User: A tryptophan on a loop marks this site on ribosomal-protein-alanine acetyltransferase from Synergistales. How does a helical minibinder sit against it?

Target: MELDLCSSADLEGICSVEEQSSVSPWPREVIGADLSGDSPYLYLCARAGDRILGFGTVLRKGKTSELANLAVLPEFRRRGVGSQLLAGLAEIAESLGSLRMNLYVRESNTGAAKLYRLFGFSVLGRHTGYYADGEDALVMEASLPLRLPDDGDGGYPPPG

Starting binder: DEEKKYEEIFLKIIAQLDPEDRPIMYEFYEKLVEEFGPKAIEILANMTVEDIKELVKALKKAQ

A model of the two together, with the target as the first chain:
Amino acid sequence: MELDLCSSADLEGICSVEEQSSVSPWPREVIGADLSGDSPYLYLCARAGDRILGFGTVLRKGKTSELANLAVLPEFRRRGVGSQLLAGLAEIAESLGSLRMNLYVRESNTGAAKLYRLFGFSVLGRHTGYYADGEDALVMEASLPLRLPDDGDGGYPPPG
Amino acid sequence: DEEKKYEEIFLKIIAQLDPEDRPIMYEFYEKLVEEFGPKAIEILANMTVEDIKELVKALKKAQ
Repeated sequence: MELDLCSSADLEGICSVEEQSSVSPWPREVIGADLSGDSPYLYLCARAGDRILGFGTVLRKGKTSELANLAVLPEFRRRGVGSQLLAGLAEIAESLGSLRMNLYVRESNTGAAKLYRLFGFSVLGRHTGYYADGEDALVMEASLPLRLPDDGDGGYPPPG
Repeated sequence: DEEKKYEEIFLKIIAQLDPEDRPIMYEFYEKLVEEFGPKAIEILANMTVEDIKELVKALKKAQ
């Protein structure tokens, strides 16, 4: 598995992952525009050969960057793909001048919130009715550089 | 290809929205184009980012 910046050639793979991972998938045209030009969104892809296994996006907002999307094919979840994407995106955000990374996660998604806590994110607050179905979001934030779990010598290689 | 030009402008405006709001705004755009034709594209592309953000707030309240 390799991590590198996504390009327009990855559009079909990214859309496939997005459709399988989100209740409200970003439209193809929106993703295509992000990939084709001057955009505040940066996409990182996890791939095996030509196959996109997952992707993540960071939205640059000055000294804070938002983890705007993180998606992994269902059959590749719980294999470190999401963790490697998160670590790689945080490194990119830091290299571009961000001091912090924030995110929104569904209050009901306790598994994702626990994962983010392992990387040093903490809950700053709650955004009432943030999601289209009316669910609240937890607002979480971490300082950069991100805390990386599994810091052992036999663990994961550094991202990127 | 005036339609394609305006769509590209509008998609750049969408890139400045909160990530969660991108689908609802694009869906609304598609509905306007279907109902009113390509003139809707030009109208939206000429709105400010701030105007579009206010429109998104209204769309979310209507749901």

Expert: All structures and binding effects here are computed predictions, with no experimental measurements behind them. The target's Trp26 meets Pro19, Arg22 and Pro23 of the binder's second helix. Binder Arg22 also forms a salt bridge with target Asp34, while binder Glu20 lies against target Tyr130 and Tyr131.

User: What does Asp18Gly+Pro23Leu do? Binder Asp18, in a loop, only grazes target Tyr41, and Pro23 rests on target Trp26.

Expert: Predicted affinity rises sharply, and this mutant becomes the parent sequence. Gly18 skims target Tyr41 and Leu59, and Leu23 stays on Trp26. Binder Ala15 gains target Pro40 and Tyr41, and binder Glu20 hydrogen-bonds to the target's Ala132 backbone, though some packing on target Val30 and Tyr41 is lost. Leucine may cover the tryptophan better while glycine lets the loop settle, but their effects cannot be separated.

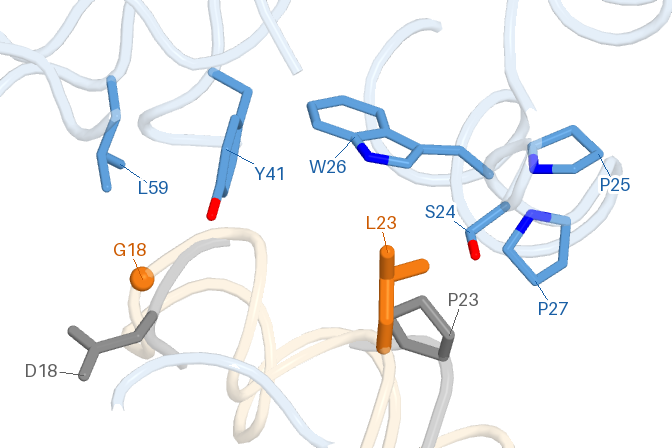
Asp18Gly+Pro23Leu near target Trp26, Tyr41 and Leu59, with old side chains gray, new ones orange and target residues blue. Throughout, dashed lines are the polar contacts of just the one model drawn; the description keeps to bonds found in a majority of the models.

User: And Pro19Val+Tyr26Ile? In helix 2, binder Pro19 touches target Trp26, Glu66 and Ala68. Binder Tyr26 covers target Pro27, Glu29 and Val30, hydrogen-bonding to Glu29.

Expert: The modelled interface deteriorates badly, so the parent sequence stays. Val19 trades target Trp26 for Tyr41 and Leu59, and Ile26 retains only Val30. Losing the tryptophan contact and the tyrosine's reach could both contribute.

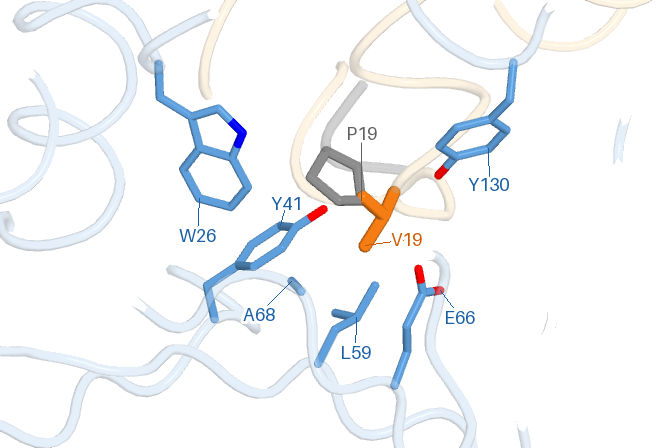
Pro19Val among target Trp26, Tyr41, Leu59, Glu66 and Ala68.

User: What about Ile13Lys+Lys60Tyr+Gln63Arg? Binder Ile13, in helix 1, has no lasting target contact. Lys60, in helix 4, hydrogen-bonds to the target's Tyr130 backbone, and terminal Gln63 brushes target Ala132.

Expert: This is expected to enhance affinity, and all three mutations carry forward. Tyr60 keeps the backbone bond, while Arg63 bonds to the target's Tyr131 backbone and rests on Ala132, which binder Ile24 leaves. Lys13 stays off the target. A firmer hold on this target loop plausibly explains the gain, though no mutation is isolated.

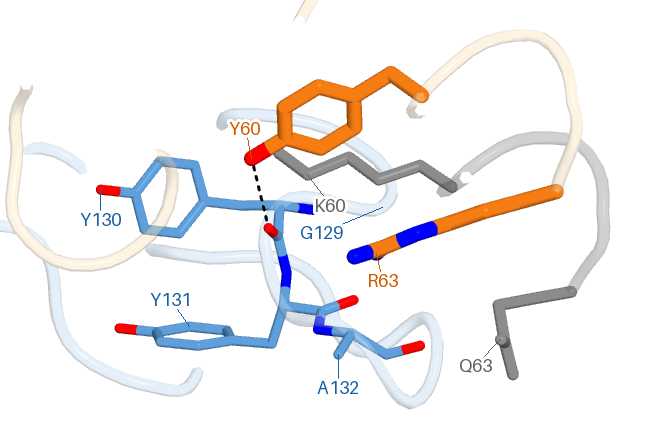
Lys60Tyr+Gln63Arg beside target Tyr130, Tyr131 and Ala132.

User: How does Leu11Arg+Leu23Asn fare? Binder Leu11, in helix 1, lies against target Glu29 and Ala33, and Leu23 against target Trp26.

Expert: Predicted affinity falls steeply, and the mutant is dropped. No reliable bound arrangement emerges, so its contacts are unknown. Replacing two interface leucines with polar residues probably removes useful hydrophobic packing.

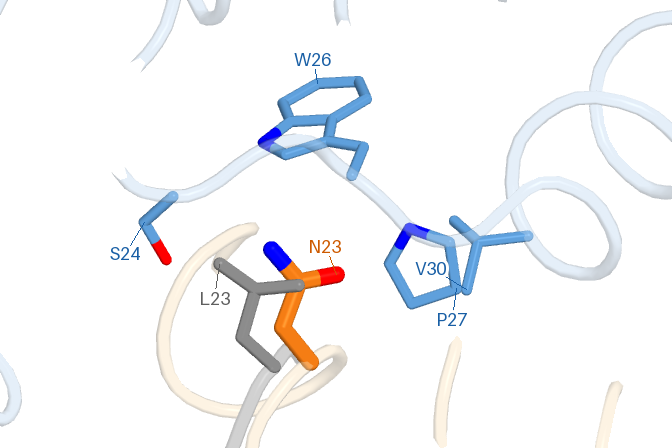
Leu23Asn near target Ser24, Trp26, Pro27 and Val30.

User: And Leu23Lys alone, replacing that same leucine on target Trp26?

Expert: It is predicted to diminish binding, so leucine stays. Lys23 still touches Trp26 and adds hydrogen bonds to the side chain and backbone of target Ser24. These apparently fail to compensate for putting a charged, flexible residue where a hydrophobic one sits.

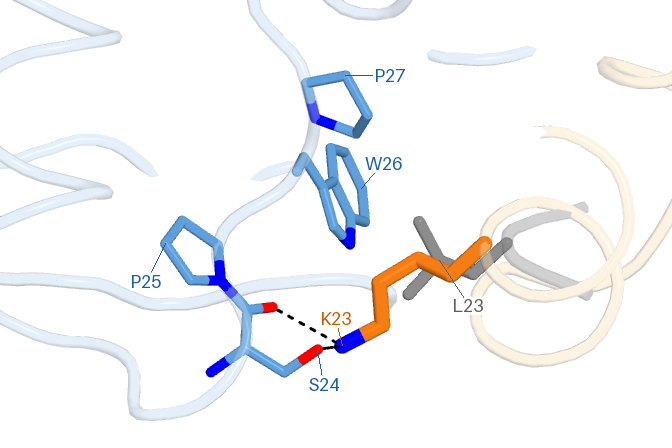
Leu23Lys beside target Ser24 and Trp26.

User: What follows from Gly18Pro+Pro19Asp+Arg63His? Binder Gly18 skims target Tyr41 and Leu59, Pro19 meets target Trp26, Glu66 and Ala68, and Arg63 holds target Tyr131 and Ala132.

Expert: The modelled interface deteriorates severely, and the parent sequence is kept. The binder cannot be placed with confidence. Asp19 might be repelled by target Glu66, Pro18 might constrain the loop, and histidine lacks arginine's reach.

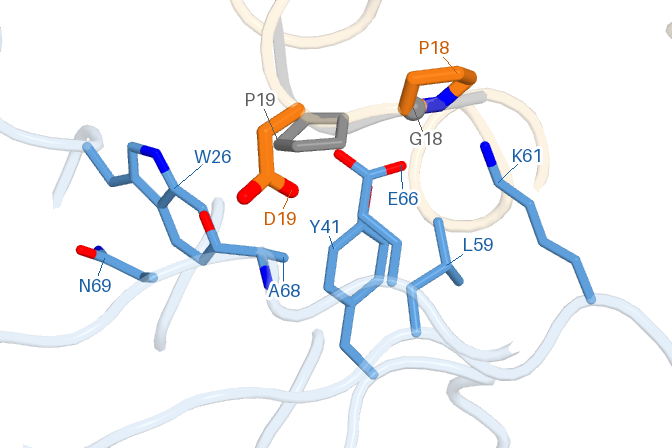
Gly18Pro+Pro19Asp overlaid on the parent's pose, near target Trp26, Tyr41, Leu59 and Glu66.

User: What of Ala15Asp+Pro19Leu+Arg63Leu? Binder Ala15, in helix 1, sits on target Pro40 and Tyr41, and the other two have the contacts just described.

Expert: This is expected to reduce affinity greatly and is set aside. With no dependable complex, the cause is uncertain. Aspartate may bury a charge, Leu19 may fit the proline's space poorly, and Leu63 has no side-chain hydrogen bond to offer.

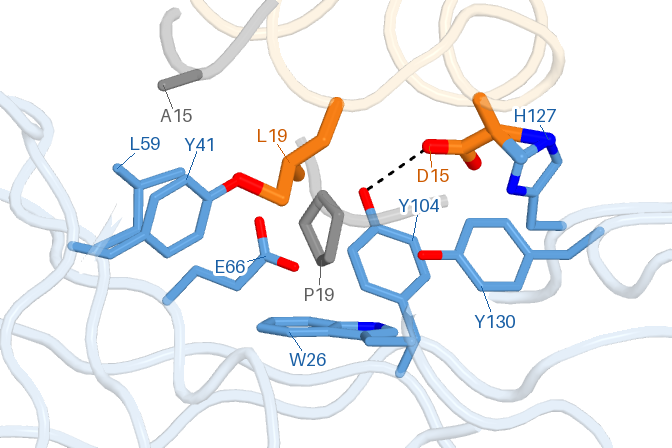
Ala15Asp+Pro19Leu with target Trp26, Tyr41, Leu59 and Glu66.

User: And Leu17Ala+Pro19Leu? The backbone of binder loop residue Leu17 hydrogen-bonds to target Tyr41, and Pro19 again starts against target Trp26.

Expert: Predicted affinity falls a long way, so neither mutation is kept. The binding position is unresolved. Alanine could make the same backbone bond, which suggests a problem with loop shape or with losing proline's compact ring at the start of helix 2.

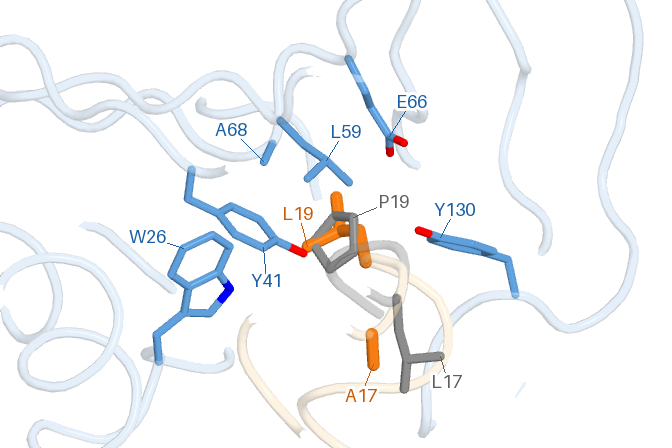
Leu17Ala+Pro19Leu near target Trp26, Tyr41, Glu66 and Ala68.

User: How about Leu11Ala+Ala15Ile+Arg22Leu? Binder Leu11 touches target Glu29 and Ala33, and Ala15 touches target Pro40 and Tyr41. Arg22 lies along target Val30 and Tyr41, pairing with Asp34.

Expert: The combination is predicted to diminish binding greatly, leaving the parent sequence in place. No trustworthy placement is found. Leucine cannot form the salt bridge, Ala11 offers less surface, and Ile15 may crowd its neighbours, so any of them could be responsible.

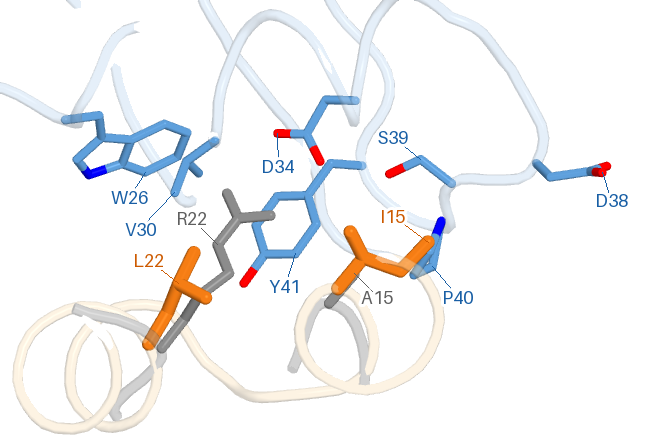
Ala15Ile+Arg22Leu superimposed on the parent's pose, with target Val30, Asp34, Pro40 and Tyr41.

User: What happens with Leu23Gly, at the binder's contact with target Trp26?

Expert: The modelled interface deteriorates drastically, and Leu23 is retained. This mutation alone leaves the binder without a well-defined position. Glycine removes the side chain that covers the tryptophan and may also loosen helix 2.

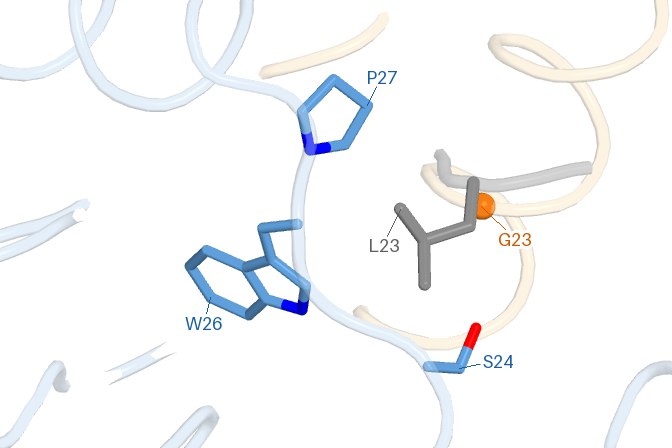
Leu23Gly laid onto the parent's pose, beside target Ser24, Trp26 and Pro27.

User: And Glu7Phe? Binder Glu7, in helix 1, makes no consistent contact with the target.

Expert: It is predicted to boost binding and joins the parent sequence. Phe7 leans on target Glu29, while binder Tyr26 stops packing there but keeps its hydrogen bond. The ring probably covers the glutamate's hydrocarbon stem, and removing a negative charge near Glu29 may also help.

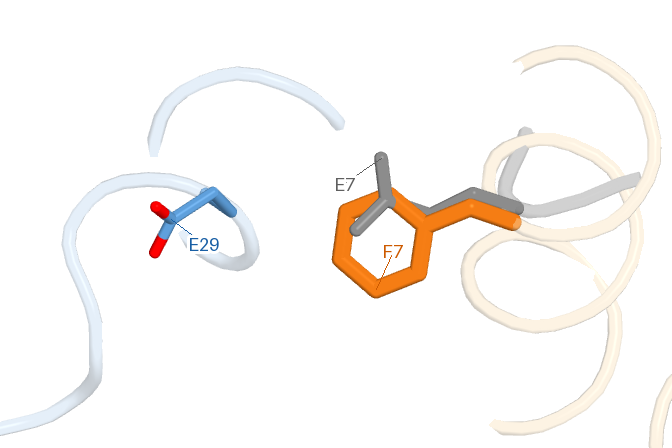
Glu7Phe next to target Glu29.

User: What does Glu8Gln+Tyr26Phe+Glu35Lys do? Binder Glu8 and Glu35, in helices 1 and 2, lack steady target contacts. Tyr26 touches target Pro27 and Val30 and bonds to Glu29.

Expert: Predicted affinity falls sharply, and the mutant is discarded. Phe26 touches all three target residues but lacks the hydroxyl for the hydrogen bond. That loss is a plausible cause, although Gln8 and Lys35, still off the interface, alter the binder's charge.

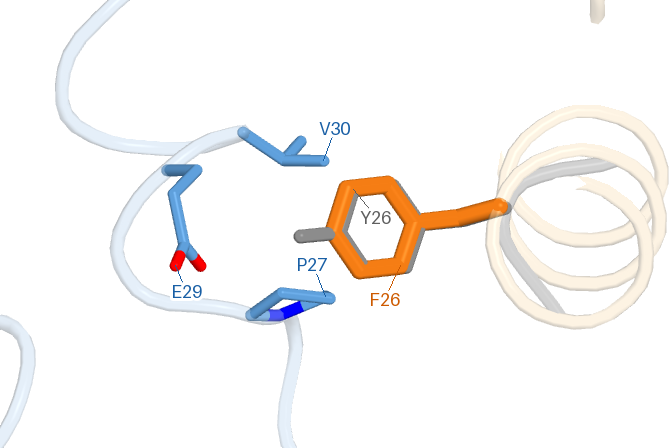
Tyr26Phe against target Pro27, Glu29 and Val30.

User: And Gln16Tyr+Met25Ala+Tyr26Phe? Binder Gln16, in helix 1, grazes target Pro40, Met25 in helix 2 has no regular target partner, and Tyr26 bonds to target Glu29.

Expert: This is expected to reduce affinity, so the parent sequence stands. Tyr16 settles on Pro40 and Ala25 stays clear, but the Glu29 hydrogen bond disappears, as does the one from binder Leu17 to target Tyr41. Those losses may outweigh the added packing.

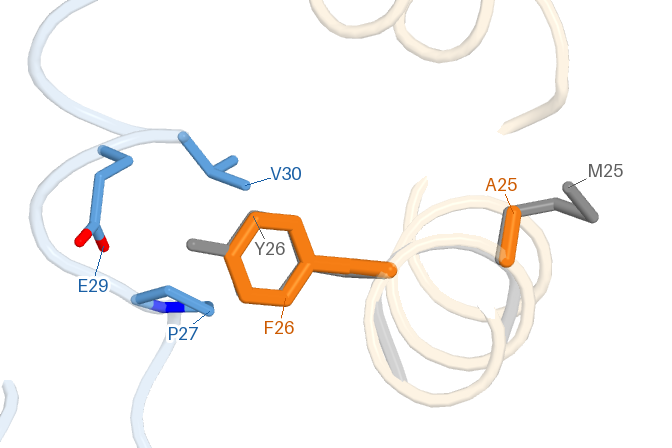
Met25Ala+Tyr26Phe with target Pro27, Glu29 and Val30.

User: What about Ile52Leu+Ala62Met? Both sit in binder helix 4 without persistent target contacts.

Expert: Predicted affinity falls, and the pair is not adopted. Neither new residue engages the target, so the contacts do not explain the result.

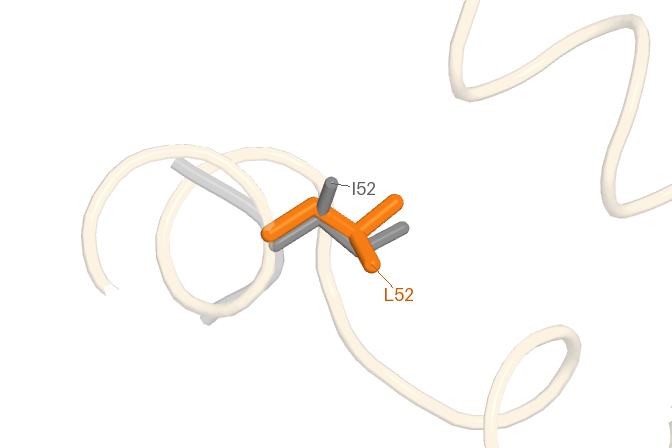
Ile52Leu, with no target residue close enough to draw.

User: How does Leu11Phe+Glu20Gln+Arg22Gln compare? Binder Leu11 meets target Glu29 and Ala33, Glu20 meets target Tyr130 and Tyr131, and Arg22 pairs with target Asp34.

Expert: The modelled interface deteriorates greatly, and none of these carries forward. No convincing bound structure appears. Neutral Gln22 cannot replace the salt bridge, though the bulkier Phe11 or the lost charge at position 20 may matter too.

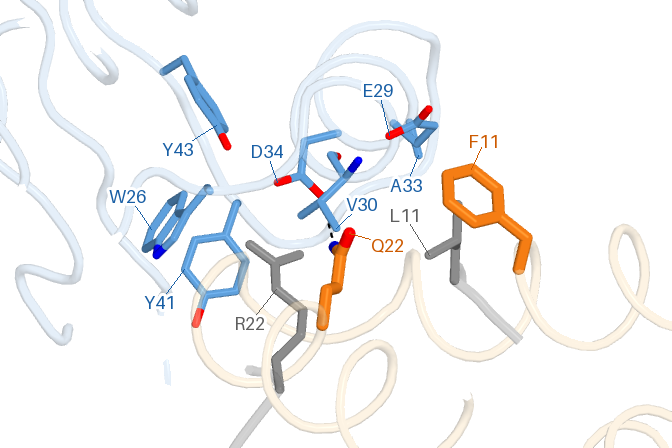
Leu11Phe+Arg22Gln near target Glu29, Val30, Ala33, Asp34 and Tyr41.

User: And Arg22Asn+Tyr60His+Arg63Glu? Binder Arg22 bridges to target Asp34. Tyr60 and Arg63 now both bond to the target's Tyr130 backbone, resting on Tyr130 and Ala132 respectively.

Expert: It is predicted to diminish binding severely, so the parent sequence is unchanged. The binder's placement becomes uncertain, perhaps because the salt bridge and the hold on the target loop are disturbed together.

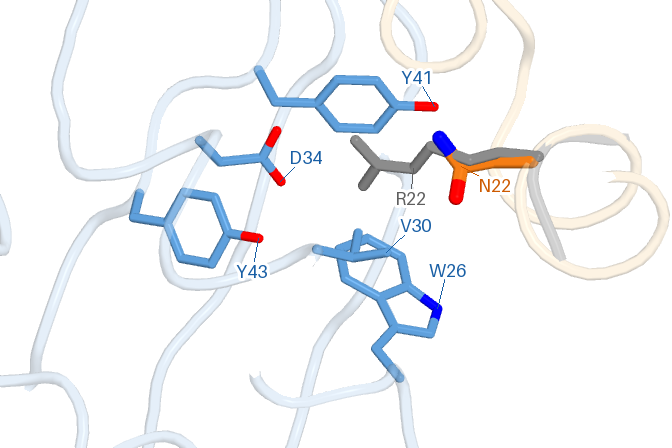
Arg22Asn overlaid on the parent's pose, with target Trp26, Val30, Asp34 and Tyr41.

User: Which design comes out best overall?

Expert: The one carrying Glu7Phe+Ile13Lys+Asp18Gly+Pro23Leu+Lys60Tyr+Gln63Arg. Its interface is confidently modelled, and its predicted affinity is far above that of the starting binder.

Final binder: DEEKKYFEIFLKKIAQLGPEDRLIMYEFYEKLVEEFGPKAIEILANMTVEDIKELVKALYKAR

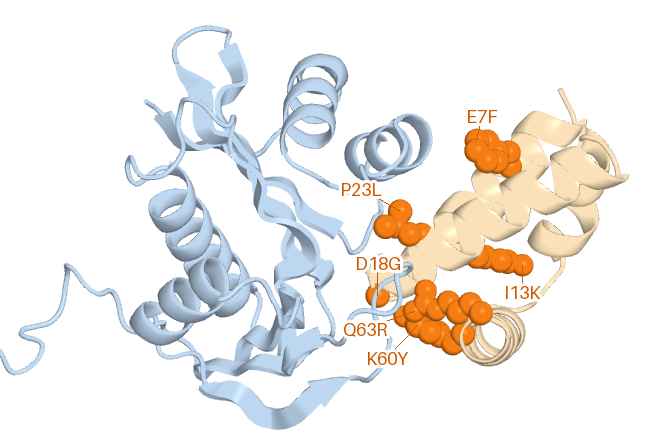
The whole final complex, with the target pale blue, the binder pale orange and side chains that differ from the start as orange spheres.

User: What does this target want from a binder?

Expert: The predictions favor nonpolar cover for target Trp26, supplied by binder Pro19 and Leu23. Single mutations support leucine over lysine or glycine at binder position 23, and phenylalanine over glutamate at position 7, beside target Glu29.

The other preferences rest on combined mutations and are less certain. In helix 2, they are a compact Pro19, a positive Arg22 for target Asp34, and Tyr26 with its hydroxyl for target Glu29. In helix 1, they are a hydrophobic Leu11 at target Ala33 and a small Ala15 at target Pro40 and Tyr41, followed by a Gly18 loop in which the Leu17 backbone bonds to Tyr41. Binder Glu20, Tyr60 and Arg63 hold the target's Tyr130 to Ala132 loop through packing and, for the latter two, hydrogen bonds to its backbone.

The predictions argue against replacing binder Pro19, neutralizing Arg22, removing Tyr26's hydroxyl, or giving up the hydrophobic side chain at position 23, even in exchange for extra hydrogen bonds.